The binder, a nanobody (VHH), covers a surface of the target built from helical and strand residues. The helical part is mostly polar and carries both acidic and basic side chains; the strand part mixes aliphatic side chains with arginines. The target is a DUF503 domain-containing protein from bacteria. No laboratory measurement of affinity supports anything below: structures and outcomes alike are computed predictions. Residues are numbered sequentially along each chain shown.

Target sequence: MHIAMLTITFSLPGCGSLKEKRQRMGGMHERFGRNPSVAVCESGEHNSHDASEWSFVVVAASRREVESLCSRIEDKIQSTVDARIISVTREFL
Starting binder, the first baseline: QVQLVESGGALVQPGGSLRLSCAASGFSVSSSNLRWYRQAPGKEREWVAGMYKSAGAKSYEDSVKGRFTISRDDARNTVYLQMNSLKPEDTAVYYCNVPSDDEYWGQGTQVTVSS

In silico complex, binder last:
Amino acid sequence: MHIAMLTITFSLPGCGSLKEKRQRMGGMHERFGRNPSVAVCESGEHNSHDASEWSFVVVAASRREVESLCSRIEDKIQSTVDARIISVTREFL
Amino acid sequence: QVQLVESGGALVQPGGSLRLSCAASGFSVSSSNLRWYRQAPGKEREWVAGMYKSAGAKSYEDSVKGRFTISRDDARNTVYLQMNSLKPEDTAVYYCNVPSDDEYWGQGTQVTVSS
């Protein structure tokens, strides 16, 4: 069994309010939290309107599967989320 | 059709440097997340480094941080992995990868770090 924590920090250029941020960042739990191998939460920047930080805990039987899930999360975010990725960290636990 | 061709692998001494290249066709490297993996003999393929298309953010596996640098050349449609301070543990076949199903792997390029 292998576990990783994937943390992604975002910049939201032109975002002027926390309400707008929530609209742009909405759906993270629906996009990723339906997979029983993935737990997702907003892990930082809660009070910033132009930045956001999200963490994903990923578990699978093999390291290859964990790495593949991390990559799929990153790719889905890059194609669907209205924010710029500025930092990505993978920490194997 | 997506094609990835890795090159630049060689036999080097510990402490040496290499730059690996990955020539891409069928898509633009500037529009994709880009990754390097490696597979040592008898081991599973493991993720090494990633580069993200938007702000150019980069991520590295802990054992290579500070030694390896992922980059790209948009005009040549090529991804690079600059490897410095090479160690025997870095001996592996290195593969580049882009966002598609993980069934699209090139042949890789062999890096051997040995005295």

In the modelled starting complex, binder R35 (CDR1) forms salt bridges with target E74 and D75 and hydrogen-bonds to S71, although it also lies near the like-charged R90. N33 (CDR1) hydrogen-bonds to D75 and packs against Q78. From CDR2, Y52 hydrogen-bonds to E74 and packs on V88, S54 reaches Q78 and the backbone of I85, A57 rests on I85 and I86, and S59 meets V88. In the framework, W47 packs on E67 and R90, and E61 pairs with R63. P99 (CDR3) packs on D75.

The first mutant carries N to L at position 33, A to V at 55 and A to S at 57, and its interface is likely far worse than that of the baseline. No reliable binding arrangement emerges, so new contacts cannot be read. N33 hydrogen-bonds to target D75, which leucine's side chain cannot do; this may contribute, but the three substitutions are not separated.

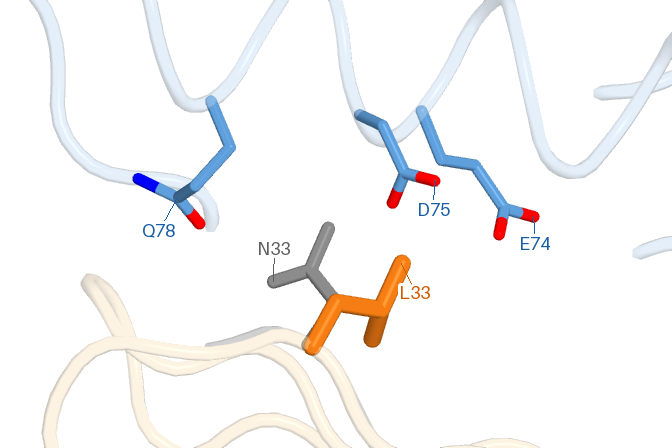
Close-up of N33L laid onto the earlier design's pose, with the old side chain gray, the new one orange and target residues E74, D75 and Q78 blue. The close-ups each come from a single predicted structure, whose polar contacts are dashed; a bond that most other predictions lack is treated as absent in the text.

With A to V at position 57, the predicted affinity of the binder for the target falls. V57 still packs on target I85 and I86 and adds S87, so the contacts do not explain the loss. Valine is bulkier than alanine, and a tight fit in this part of CDR2 is one possible reason.

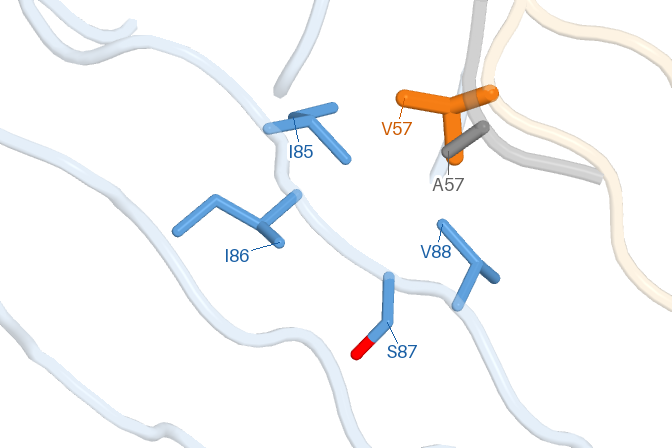
Close-up of A57V, with target residues I85, I86, S87 and V88.

Following S to G at position 54, the binder is predicted to bind the target far more weakly than the baseline. S54, in CDR2, hydrogen-bonds to target Q78 and to the backbone of I85. Glycine has no side chain to make either bond, a plausible cause, though the model gives no dependable pose for the mutant.

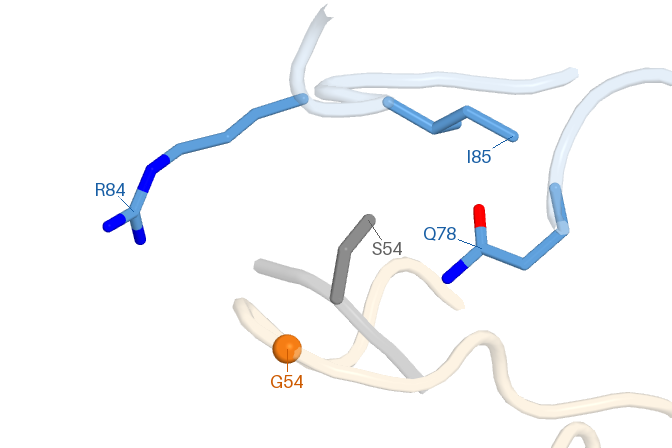
Close-up of S54G, with target residues Q78, R84 and I85.

The next variant changes P to G at position 99, and the predicted verdict is stabilizing for binding. P99 packs on target D75 from CDR3, whereas G99 makes only slight contact with it. The neighboring S100 now hydrogen-bonds to D75 through both side chain and backbone and packs on R72. These new polar contacts may outweigh the lost packing. G99 is carried forward in the new baseline.

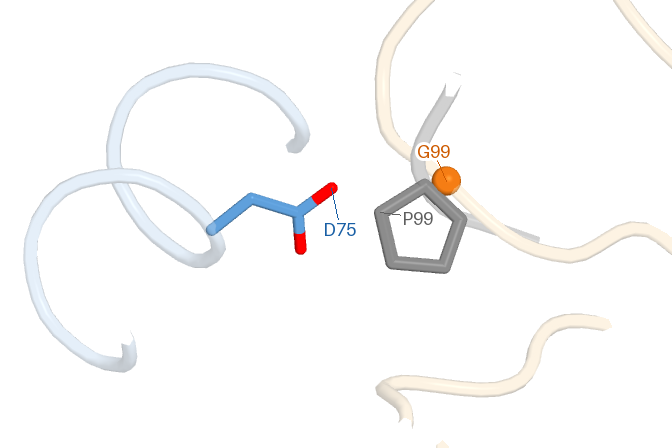
Close-up of P99G, with target residue D75.

S to G at position 54 is tried again, now beside G99, and the target is predicted to associate with this variant about as readily as with the baseline. Here S54 has only its hydrogen bond to the backbone of target I85, and G54 has no lasting contact. With less to lose than in the earlier background, the substitution may cost less. The baseline keeps S54.

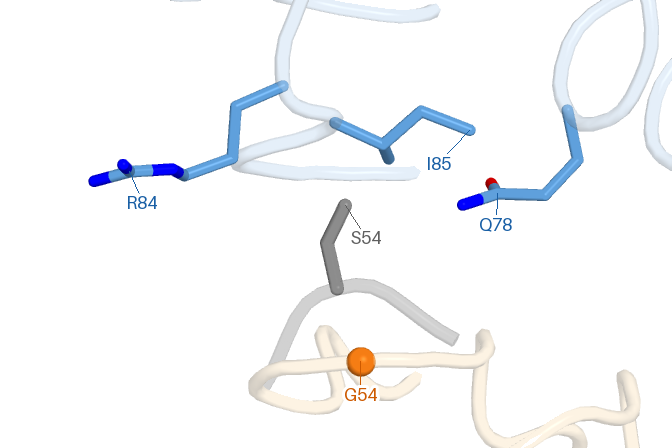
Close-up of S54G in the G99 background, with target residues Q78, R84 and I85.

For the mutant with S to K at position 54 and S to K at 100, the interface is likely far worse than that of the baseline. K54 finds no stable partner, and K100 loses the hydrogen bonds to target D75 and the packing on S71 and R72. E61 also loses its salt bridge with R63, while Y37 gains a hydrogen bond to S71. Lysine near R72 places like charges in the same area, which may be unfavorable, but the two substitutions are not separated.

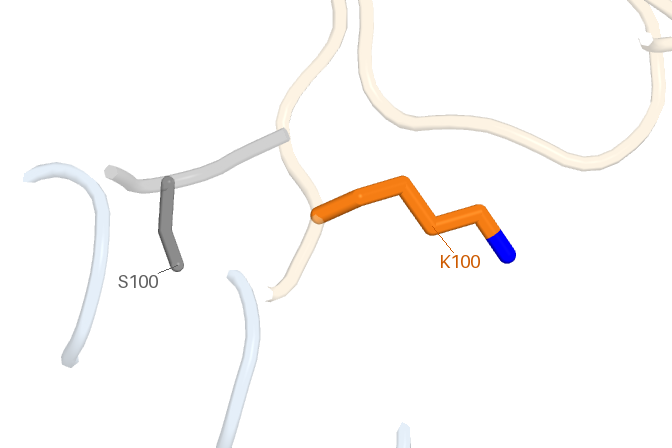
Close-up of S100K, with the old binder laid onto the new pose and no target residue close enough to be drawn.

With A to T at position 55, the predicted affinity of the binder for the target falls. T55 gains packing on target R84 and a hydrogen bond to the backbone of I85, where A55 makes little contact. Elsewhere, N33 gains a bond to Q78 and Y37 one to S71, but A57 loses its packing on I85, E61 loses its salt bridge with R63, and R45 comes near the like-charged R64. The losses may outweigh the local gain.

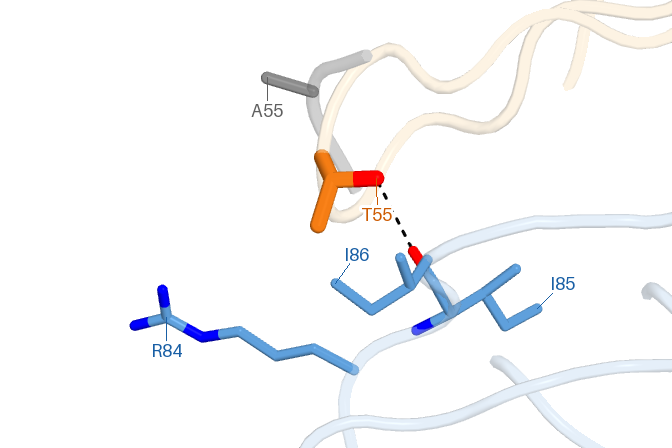
Close-up of A55T, with target residues R84, I85 and I86.

Following R to L at position 35 and G to E at 99, the binder is predicted to bind the target far more weakly than the baseline. R35 supplies the positive charge facing target E74 and D75, along with hydrogen bonds to S71. Leucine can replace neither, a likely contributor. No trustworthy pose shows what E99 does.

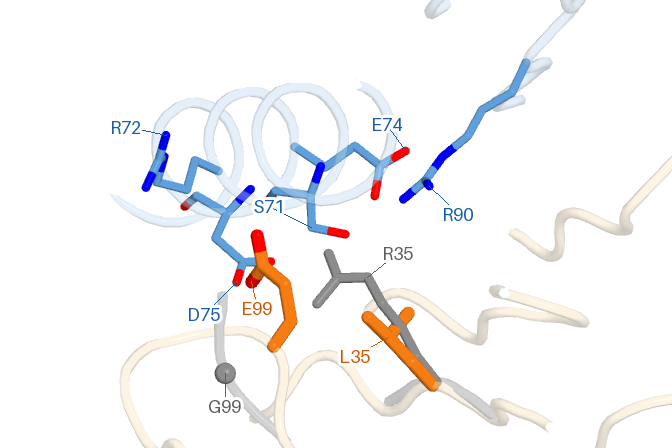
Close-up of R35L and G99E laid onto the earlier design's pose, with target residues S71, R72, E74, D75 and R90.

The next variant combines Y to F at position 52 with A to W at 57, and the predicted verdict is strongly destabilizing for binding. Phenylalanine keeps the aromatic ring but lacks the hydroxyl needed for the bond to target E74, while tryptophan is far larger than the alanine that rests on I85 and I86. Either change could matter; the model places neither side chain with confidence.

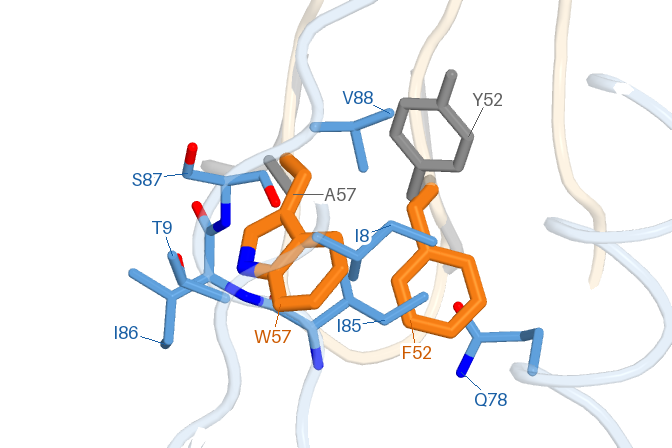
Close-up of Y52F and A57W laid onto the earlier design's pose, with target residues I8, T9, Q78, I85, I86, S87 and V88.

The next variant combines S to N at position 31, S to G at 54 and A to T at 55, and the target is predicted to associate with it more readily than with the baseline. T55 packs on target R84 and I85 and hydrogen-bonds to the backbone of I85; N33 gains a bond to Q78. G54 gives up its contact with I85, and position 31 has no stable contact before or after. T55 alone is predicted to weaken binding and G54 alone to change little, so the gain belongs to the combination, with the role of N31 unresolved. All three are carried forward.

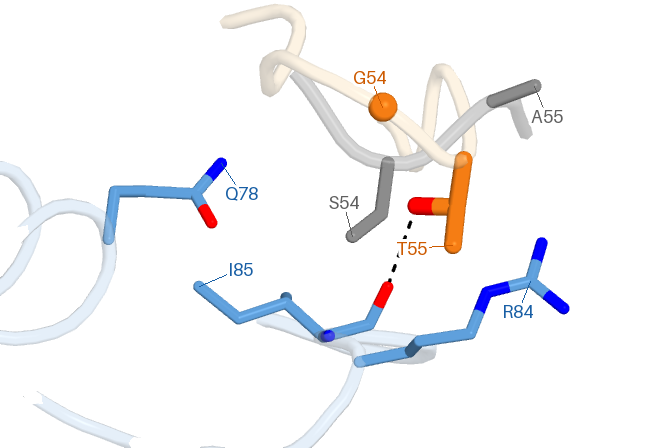
Close-up of A55T and S54G, with target residues Q78, R84 and I85.

For the mutant with Y to F at position 52, G to E at 99 and S to H at 100, the interface is likely far worse than that of the baseline. F52 again lacks the hydroxyl that serves target E74, which may contribute. The complex is not modelled reliably enough to show what E99 or H100 does, and the three effects remain entangled.

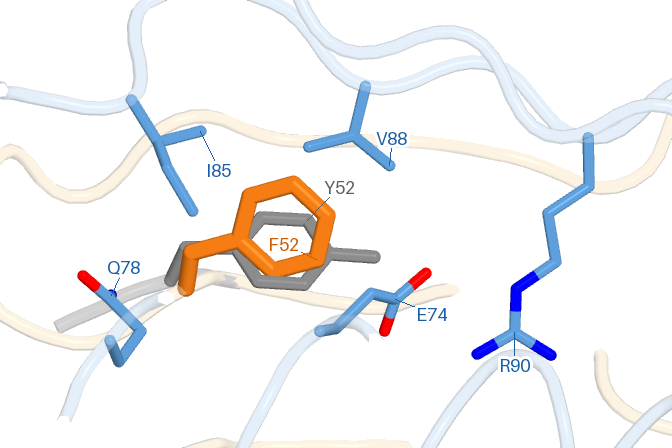
Close-up of Y52F laid onto the earlier design's pose, with target residues E74, Q78, I85, V88 and R90.

With N to H at position 33 and Y to S at 52, the predicted affinity of the binder for the target falls sharply. N33 hydrogen-bonds to target D75 and Q78, and Y52 bonds to E74 and packs on V88. Serine is polar but has no ring to cover V88, a possible part of the loss. The pose is too uncertain to judge H33.

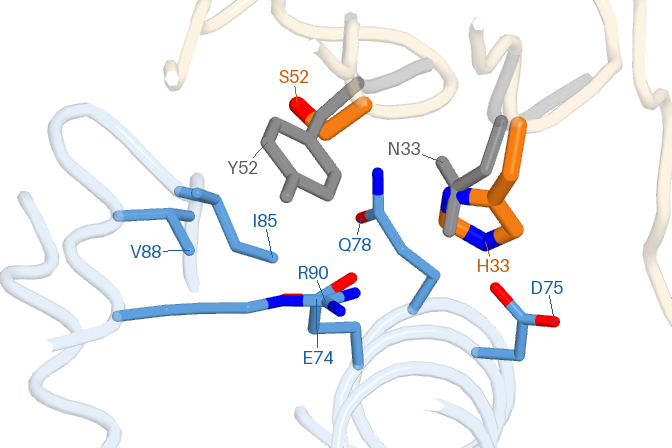
Close-up of N33H and Y52S laid onto the earlier design's pose, with target residues E74, D75, Q78, I85, V88 and R90.

Following R to Q at position 35 and D to Y at 102, the binder is predicted to bind the target far more weakly than the baseline. Glutamine is polar but uncharged, so it cannot form the salt bridges that R35 makes with target E74 and D75; this probably contributes. D102 has no lasting contact in the baseline, and the effect of Y102 cannot be separated.

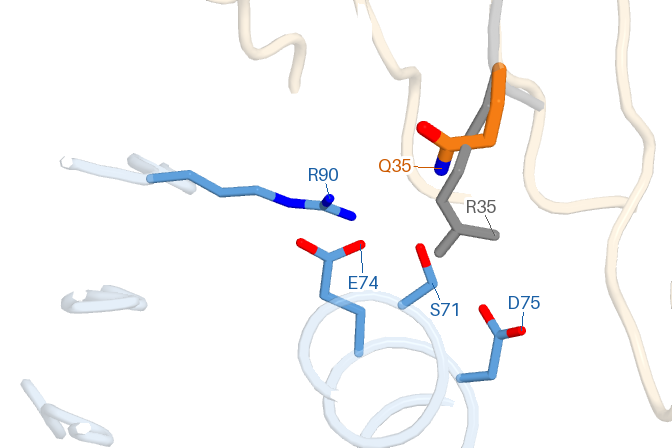
Close-up of R35Q laid onto the earlier design's pose, with target residues S71, E74, D75 and R90.

The next variant changes S to I at position 59 and G to R at 99, and the predicted verdict is strongly destabilizing for binding. S59 packs on target V88, and G99 lies near D75. Isoleucine is hydrophobic like V88, and arginine is charged opposite to D75, so simple matching does not account for the result. Without a credible pose, the cause stays open.

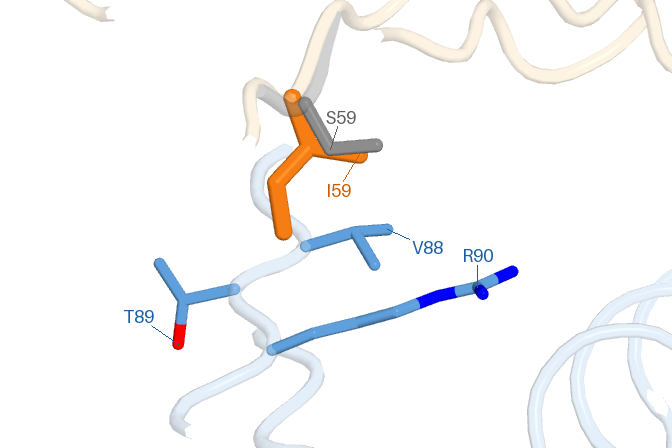
Close-up of S59I laid onto the earlier design's pose, with target residues V88, T89 and R90.

The next variant combines N to R at position 33, Y to F at 52 and S to G at 59, and the target is predicted to associate with it far less readily than with the baseline. The missing hydroxyl at position 52 may again leave target E74 without its bond. R33 and G59 cannot be judged separately, since no firm pose is found.

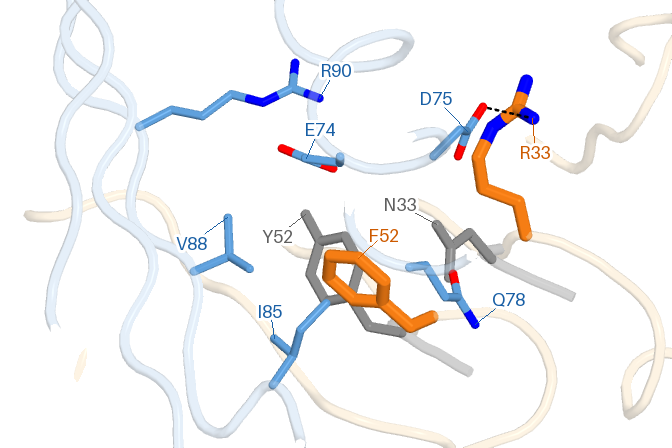
Close-up of Y52F and N33R, with target residues E74, D75, Q78, I85, V88 and R90.

For the mutant with S to G at position 100 and E to G at 103, the interface is likely better than that of the baseline. G100 loses the hydrogen bonds to target D75 and the packing on S71 and R72, and position 103 has no stable contact before or after. Elsewhere, N33 packs on Q78, Y37 hydrogen-bonds to S71 and W47 reaches F92. These gains may compensate, but the contacts do not show which glycine matters. Both are carried forward.

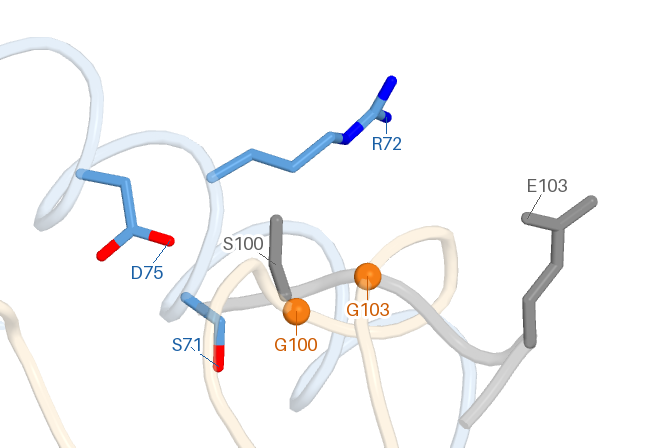
Close-up of S100G and E103G, with target residues S71, R72 and D75.

With T to Q at position 55 and D to N at 101, the predicted affinity of the binder for the target falls. Q55 still packs on target R84 but loses I85, while N101 packs on S68 in place of D101's hydrogen bond to S68 and salt bridge with R64. Asparagine has no charge to offer R64, a plausible part of the loss. N33 also loses its bond to Q78, and the two substitutions are not separated.

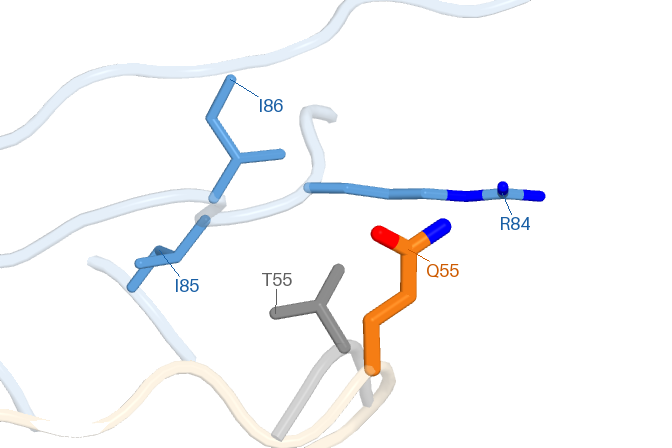
Close-up of T55Q, with target residues R84, I85 and I86.

The best design overall is therefore the baseline carrying N31, G54, T55, G99, G100 and G103, predicted to bind far better than the starting binder.

Final binder: QVQLVESGGALVQPGGSLRLSCAASGFSVSNSNLRWYRQAPGKEREWVAGMYKGTGAKSYEDSVKGRFTISRDDARNTVYLQMNSLKPEDTAVYYCNVGGDDGYWGQGTQVTVSS

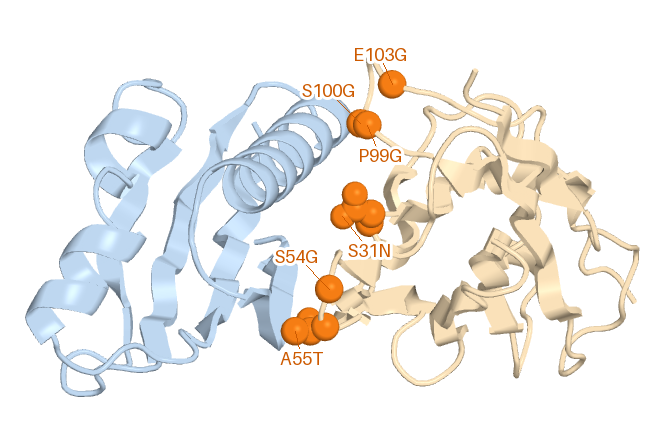
The whole final complex, with the target pale blue, the binder pale orange and the side chains that differ from the start shown as orange spheres.

For this target, the predictions favor a positive charge at binder position 35, facing E74 and D75: both uncharged replacements appear in much weaker mutants, though always with a partner. They favor tyrosine at 52, which offers a ring to V88 and a hydroxyl to E74, and asparagine at 33, which bonds to D75 and Q78. Replacements at these two positions are also tested only in combination. An acid at 101 suits R64, with the same caution.

Position 57 favors a small side chain: valine alone weakens predicted binding, and the tryptophan mutant fares far worse. Serine at 59 is best kept, since neither a larger nor a smaller residue appears in a successful combination. Position 55 depends on context, as threonine is unfavorable alone but part of a favorable trio. Glycine at 54 is costly beside P99 and tolerated beside G99.

In CDR3, glycine is favored at 99, and at 100 it belongs to a favorable pair; charged residues at 99 and lysine or histidine at 100 occur only in much weaker mutants. The predictions therefore advise keeping the charged and polar anchors, avoiding bulk at 57, and retesting CDR2 substitutions whenever CDR3 changes.